Mutating a nanobody against a copper-binding protein

The target is a copper-binding protein from Burkholderiales: MTNGVVQAVDASEGVVTLKHGEIVNMQMPAMTMPFSVADKKALGAVKTGDNVRFRVEMVKNPPTVTRIEPAR

The starting nanobody, numbered sequentially along its chain: QVQLQESGGGLVQAGGSLTLSCAVSGLTRYVQAIGWFRQAPGKEREFVAAIRWRDGSTYYTDSVKGRFTISRDNAKNTVFLQMNSLKPEDTAVYYCAAALDRDATDPSEQRLYFYWGQGTQVTVSS

Predicted complex (target, then binder):
């Protein structure tokens, strides 16, 4: 799981934009990137400005958020 | 979510020209840059050219400056790579790729690209 800050949510398209640090398992540097989310319902629990924990996996060419939840 | 499809590759004699196309579809509003990369057999993939989506700024690796031109059709989500004065060392599979990082300042950095096309072969005979 990686920590990030929600920059934008597009629930209709199932996209969350996250400012995050390096994601080593993806060889992804620190960036602010829009991610498709595997389960759009998870976006109902987050909003712009939230600190979150999330998991990214390569799902056939695009990186995809497979888990996302508010950080406690 | 962003799909890229290359076309226009082929066989050409040295000194000749080709135009590659990259059709971009899906969530195109998130695209920050489109880049062309190439990979010759036995070599690592290398940066060729990029165009920043917002302002149309262009970037080229030194070996293609003055010979290749990247451009965008604003009415379509299509990026072109015009390749002139082709040399045998330009032989490679050419890939287009999309960078969606809002903070990126260097579109030549391959680590920023996570959306890739299937590639199109360019072969330049002597």
């Amino acid at each position: 799981m990686t920590n990030g800050v929600v920059q934008a949510v597009d629930a209709s398209e199932g996209v969350v934009t996250l400012k995050h640090g390096e994601i080593v398992n993806m060889q992804m540097p620190a960036m602010t990137m829009p991610f498709s989310v595997a389960d759009k319902k998870a976006l109902g629990a987050v909003k712009t400005g939230d600190n979150v924990r999330f998991r990214v996996e390569m799902v056939k060419n695009p990186p995809t958020v497979t888990r996302i939840e508010p950080a406690r | 979510q962003v799909q890229l499809q290359e076309s226009g590759g082929g066989l050409v004699q040295a000194g000749g020209s080709l135009t590659l196309s990259c059709a971009v579809s899906g969530l195109t509003r998130y695209v920050q840059a489109i880049g062309w990369f190439r990979q010759a057999p036995g070599k690592e993939r290398e940066f060729v050219a990029a165009i920043r989506w917002r302002d149309g700024s262009t970037y080229y690796t030194d070996s293609v400056k003055g010979r290749f031109t990247i451009s965008r059709d604003n009415a379509k989500n299509t990026v072109f790579l015009q390749m002139n004065s082709l040399k045998p060392e330009d032989t490679a599979v050419y890939y287009c790729a999309a960078a969606l990082d809002r903070d990126a300042t260097d579109p030549s950095e391959q680590r920023l690209y996570f959306y890739w096309g299937q590639g199109t072969q360019v072969t330049v005979s002597s």

The structures here are modelled, and every effect on binding is a prediction drawn from them, not a measurement.

In the binder's CDR3 loop, R111 rests against target P29, and L112 grazes target P29 and M31. Is R111N/L112R an upgrade?

Prediction: No, more of a sidegrade, so the start remains the running best. R112 meets P29 and hydrogen-bonds to target A30's backbone, but N111 only brushes the surface. Gains and losses may cancel.

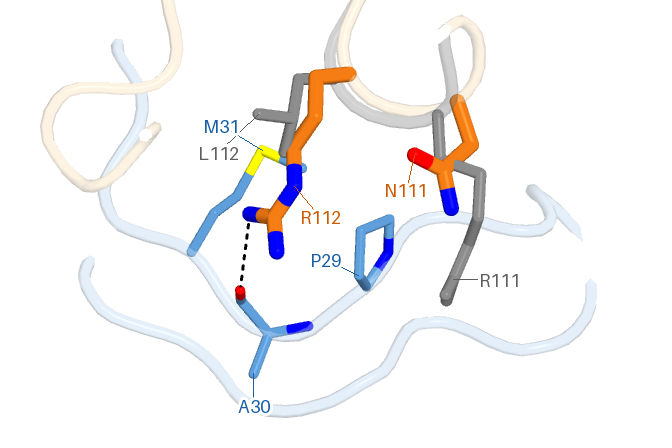
R111N/L112R by target P29, A30 and M31, with old side chains gray, new ones orange and target residues blue. Dashes in these pictures mark polar contacts in a single prediction; the text follows the consensus of the predictions, so the two can differ.

Binder Y30 covers target V15 and P34, D103 bonds to target K19 and T32, and Y115 lies against target M33, P62 and P63. Does Y30K/D103E/Y115L favour binding or disfavour it?

Prediction: Disfavours it, strongly. The mutant cannot be placed reliably, so its contacts offer no explanation.

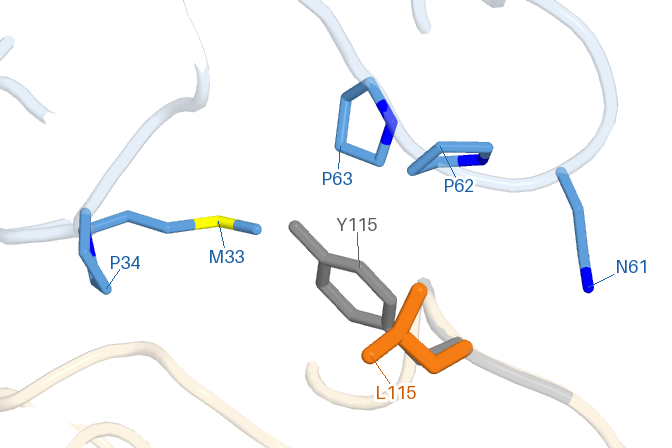
Y115L overlaid on the earlier pose, by target M33, P62 and P63.

In CDR1, L27 leans on target E13, and Y30 on target V15 and P34. So if I introduce L27I/Y30W, does binding go down?

Prediction: Yes, it drops. W30 keeps both partners, while I27 nearly loses E13. Either new shape may fit less well.

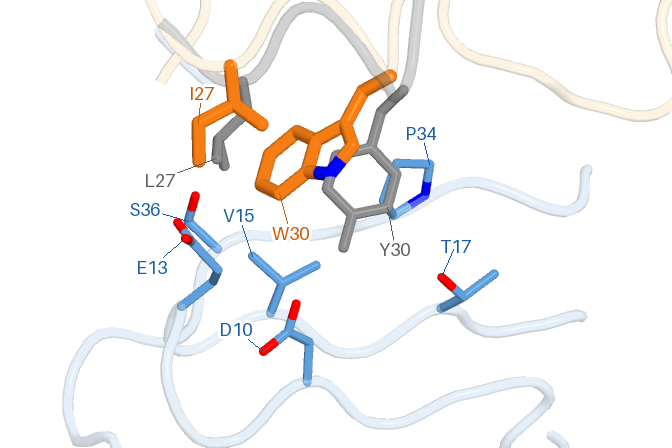
L27I/Y30W by target E13, V15 and P34.

Binder R29 forms salt bridges with target D10 and E13, and F114 nestles among target M28, M31, M33 and P63. Does R29K/F114Y weaken binding?

Prediction: Yes, greatly. K29 loses E13 and Y114 loses M31. Lysine may span the acids less readily, and a hydroxyl may suit the greasy methionines poorly.

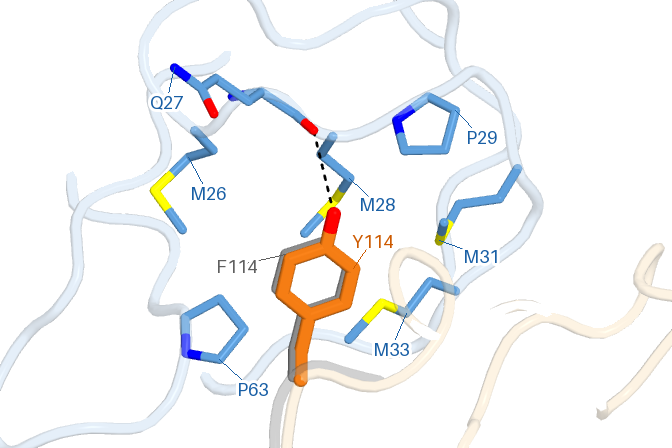
F114Y by target M28, M31, M33 and P63.

Binder L27 touches target E13, while CDR3's D101 contacts target M31 and hydrogen-bonds to target T32's backbone. Relative to the running best, is L27F/D101E tighter or looser?

Prediction: Looser. F27 only skims target V15 and S36, and both E101 and binder D103 lose hydrogen bonds to T32. The longer acid may unsettle the loop.

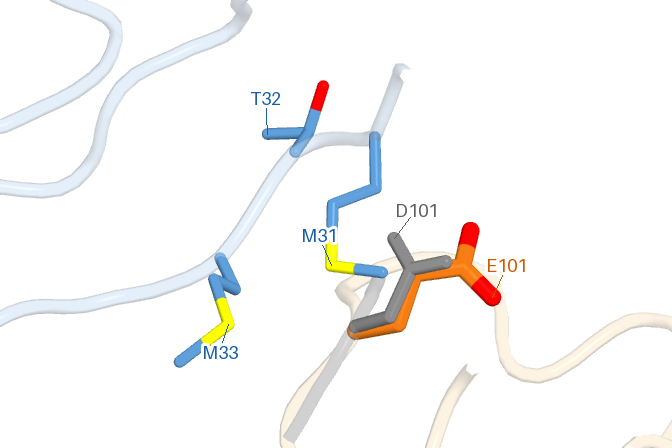
D101E by target M31, T32 and M33.

Binder R29 pairs with target D10 and E13, L112 grazes target P29 and M31, and F114 sits among the methionines. Does R29K/L112V/F114T leave affinity intact?

Prediction: No, affinity drops. K29 keeps both salt bridges and V112 meets M31, but T114 retains only target M33. Threonine is probably too small to replace the ring.

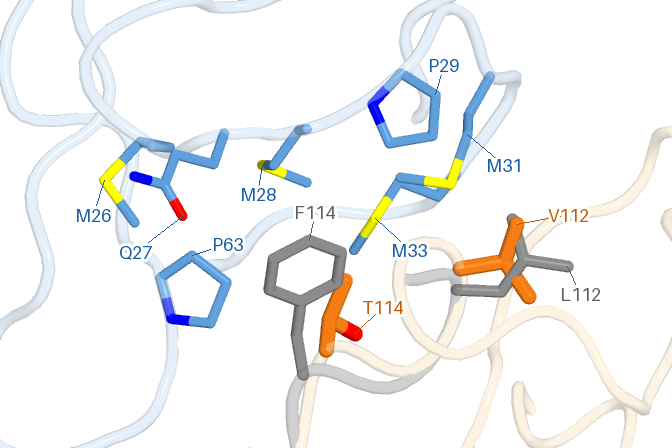
L112V/F114T by target M28, M31 and M33.

Binder A104 has no lasting target contact, R111 touches target P29, and L112 brushes target P29 and M31. Is A104I/R111N/L112R an upgrade?

Prediction: Yes, an upgrade, and it becomes the running best. N111 and R112 both meet P29, while R112 and binder D103 hydrogen-bond to the target backbone at A30 and T32, respectively. R111N/L112R alone is neutral, so A104I makes the difference in this combination. Contacts don't explain why, as I104 finds no steady partner; perhaps it shapes CDR3.

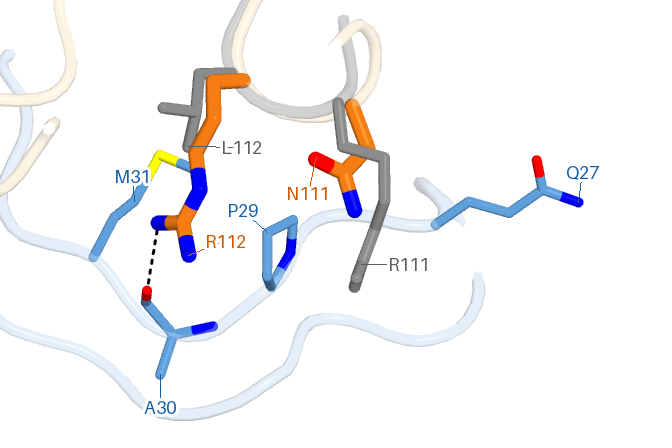
R111N/L112R by target Q27, P29 and A30.

Neither D55 in CDR2 nor A99 in CDR3 consistently touches the target. Does D55G/A99S favour binding or disfavour it?

Prediction: Favours it, and both mutations join the running best. The new residues make no steady contact either, so the effect may be indirect, and neither can be credited alone.

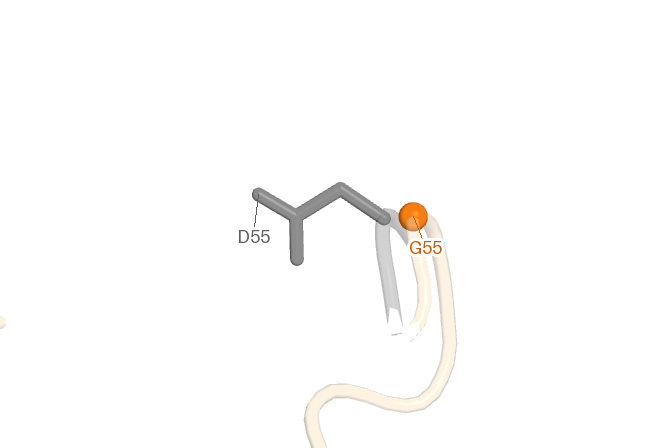
D55G, with no target residue near enough to draw.

Binder D101 now rests on target M31, and Y115 on target P62 and P63. If I introduce D101F/Y115M, does binding go down?

Prediction: Yes, it drops sharply. No trustworthy bound arrangement emerges, which leaves the cause open.

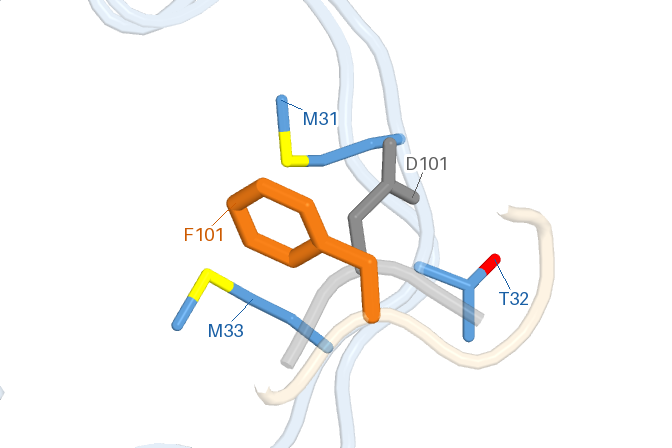
D101F by target M31, T32 and M33.

Binder R102 lies along target T17 and T32, pairing backbones with the latter. Y30 covers target V15 and P34, and Y115 target P62 and P63. Does Y30F/R102T/Y115H weaken binding?

Prediction: No, binding looks unaffected, and the running best stands. F30 keeps both partners, H115 keeps P62, and T102 preserves the backbone pairing while adding a hydrogen bond to T32. The tyrosine hydroxyls seem dispensable here.

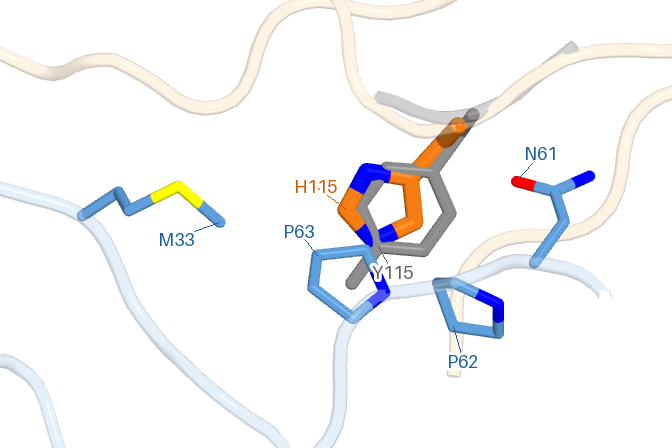
Y115H by target P62 and P63.

Binder R102 contacts target T17 and T32, E109 has no steady partner, and R112 holds target P29 and A30. Is R102I/E109A/R112I tighter or looser than the running best?

Prediction: Looser. I102 loses T17, I112 shifts to target M31, and binder D103 releases T32's backbone. The new greasy contact probably cannot repay the lost hydrogen bonds.

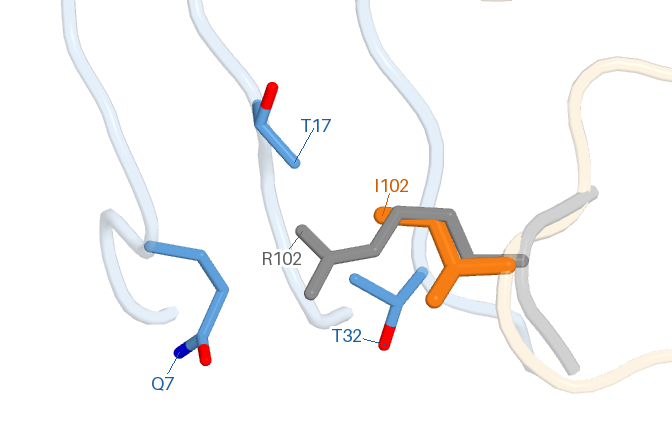
R102I by target Q7, T17 and T32.

In CDR3, L100 touches target P34, and F114 target M28 and P63. Does L100A/F114E leave affinity intact?

Prediction: No, affinity drops steeply. A100 still reaches P34, but E114 meets only target M33, and binder Y115 loses P63. A charge in this nonpolar patch is probably costly, though shrinking L100 may contribute.

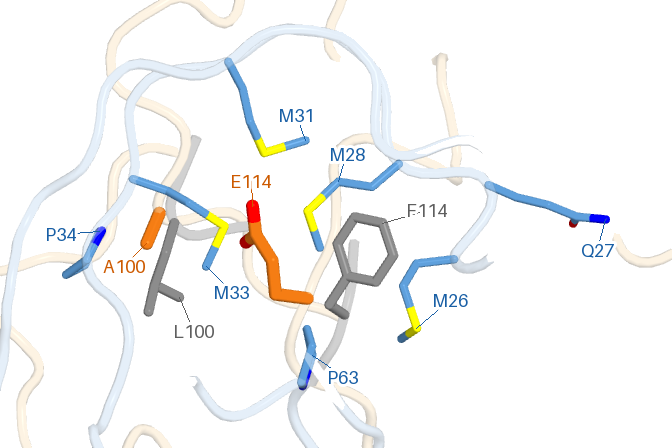
L100A/F114E by target M28, M33, P34 and P63.

Binder N111 and R112 share target P29, R112 bonds to target A30, and R102 spans target T17 and T32. Is R102I/N111R/R112I an upgrade?

Prediction: No, a downgrade. R111 keeps P29, but the T17 contact and A30 bond disappear again. Two poorer mutants now share these isoleucines, which casts suspicion on the pair without separating them.

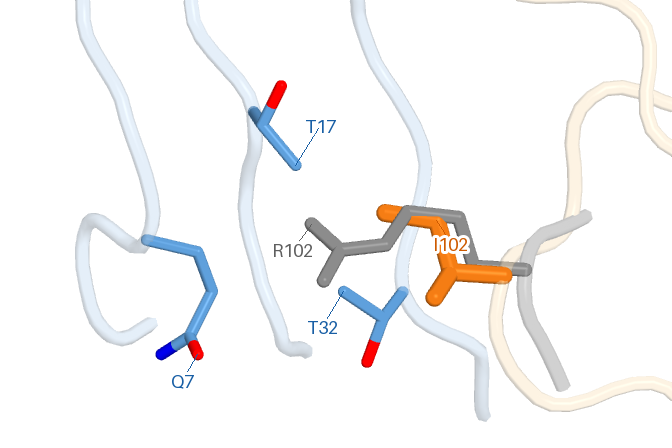
R102I by target Q7, T17 and T32.

Binder D101 touches target M31, D103 hydrogen-bonds to target T32, and Y115 covers target P62 and P63. Does D101R/D103F/Y115N favour binding or disfavour it?

Prediction: Disfavours it, heavily. The mutant's placement is too uncertain to read contacts from, though phenylalanine's side chain could not supply D103's hydrogen bonds.

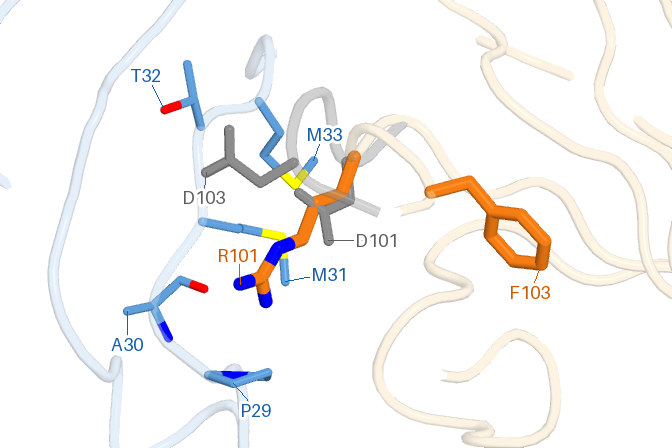
D101R/D103F overlaid on the earlier pose, by target M31 and T32.

Binder R29 pairs with target D10, Y30 covers target V15 and P34, and R102 contacts target T17 and T32. So with R29N/Y30R/R102S, does binding go down?

Prediction: Yes, it drops. N29 disengages, R30 takes over D10 but leaves V15, and S102 keeps the backbone pairing. The relocated salt bridge may not make up for the missing ring.

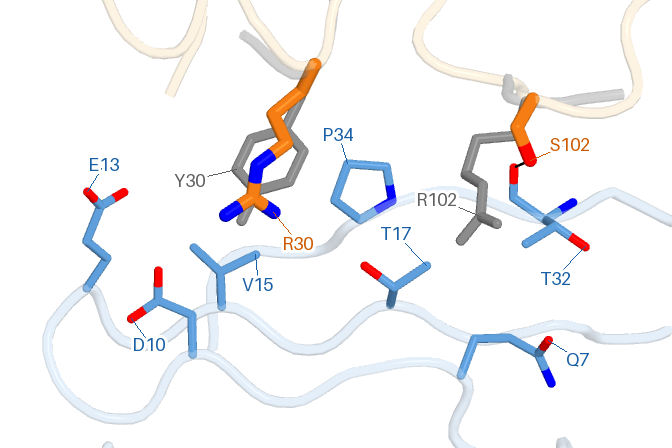
Y30R/R102S by target D10, V15, T32 and P34.

Binder D103 hydrogen-bonds to target T32, N111 touches target P29, and F114 meets target M28 and P63. Does D103L/N111K/F114Y weaken binding?

Prediction: Yes, it does. All those partners remain, but L103 merely rests against T32. The lost hydrogen bonds are a likely cause, perhaps alongside Y114's hydroxyl.

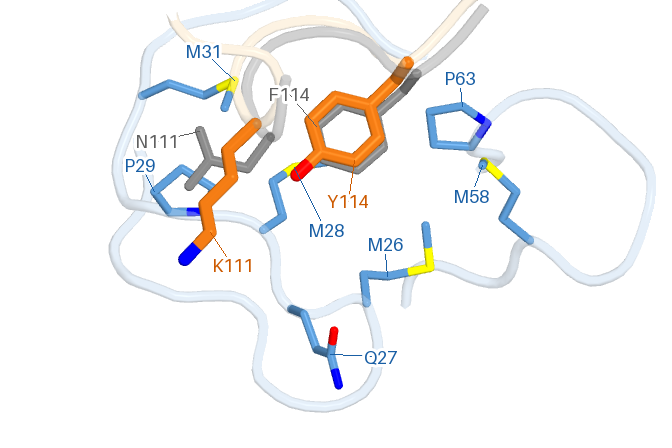
N111K/F114Y by target M28, P29 and P63.

Binder L27 skims target E13 and V15, D103 bonds to target T32, and Y115 covers target P62 and P63. Is L27D/D103N/Y115W tighter or looser than the running best?

Prediction: Looser. W115 adds target M33, but D27 has no steady contact and N103 loses the bond to T32's backbone. That loss, or repulsion between D27 and E13, may outweigh the added contact.

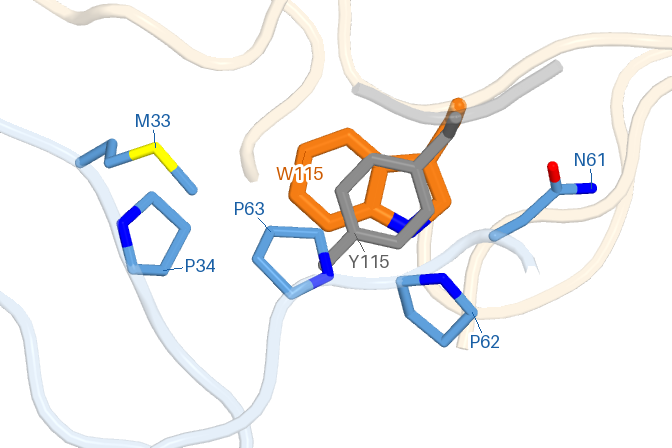
Y115W by target M33, P62 and P63.

The overall best carries D55G/A99S/A104I/R111N/L112R and is predicted to bind far better than the start, with a confidently modelled interface: QVQLQESGGGLVQAGGSLTLSCAVSGLTRYVQAIGWFRQAPGKEREFVAAIRWRGGSTYYTDSVKGRFTISRDNAKNTVFLQMNSLKPEDTAVYYCAASLDRDITDPSEQNRYFYWGQGTQVTVSS

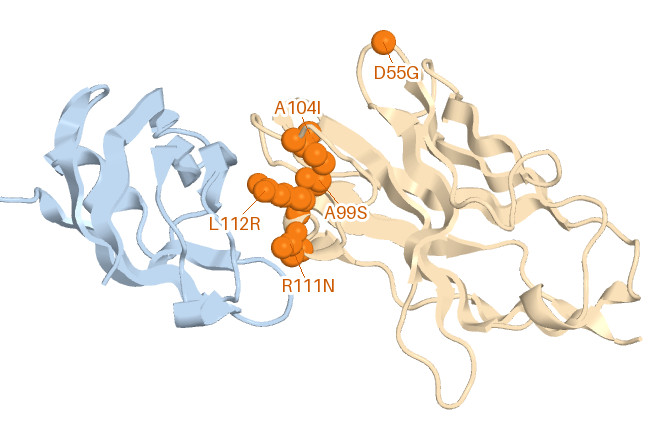
The final complex, with the target pale blue, the binder pale orange and mutated side chains as orange spheres.

What, then, does this target want? The predictions favour nonpolar cover for its methionines and prolines: binder F114 on target M28 and P63, L100 on target P34, tyrosine or phenylalanine at binder position 30 over target V15 and P34, and tyrosine or perhaps histidine at 115 beside target P62. They also favour specific polar links: binder R29 to target D10, R112 to target A30's backbone, and both D103 and the backbone of binder position 102 to target T32, with D101 kept beside target M31.

The predicted gains come with binder G55, S99 and I104, so positions without steady contacts deserve attention too. Mutants fare worse when they replace binder R29, D101, D103 or F114, or put isoleucine at both 102 and 112, although each warning rests on mutations made in combination.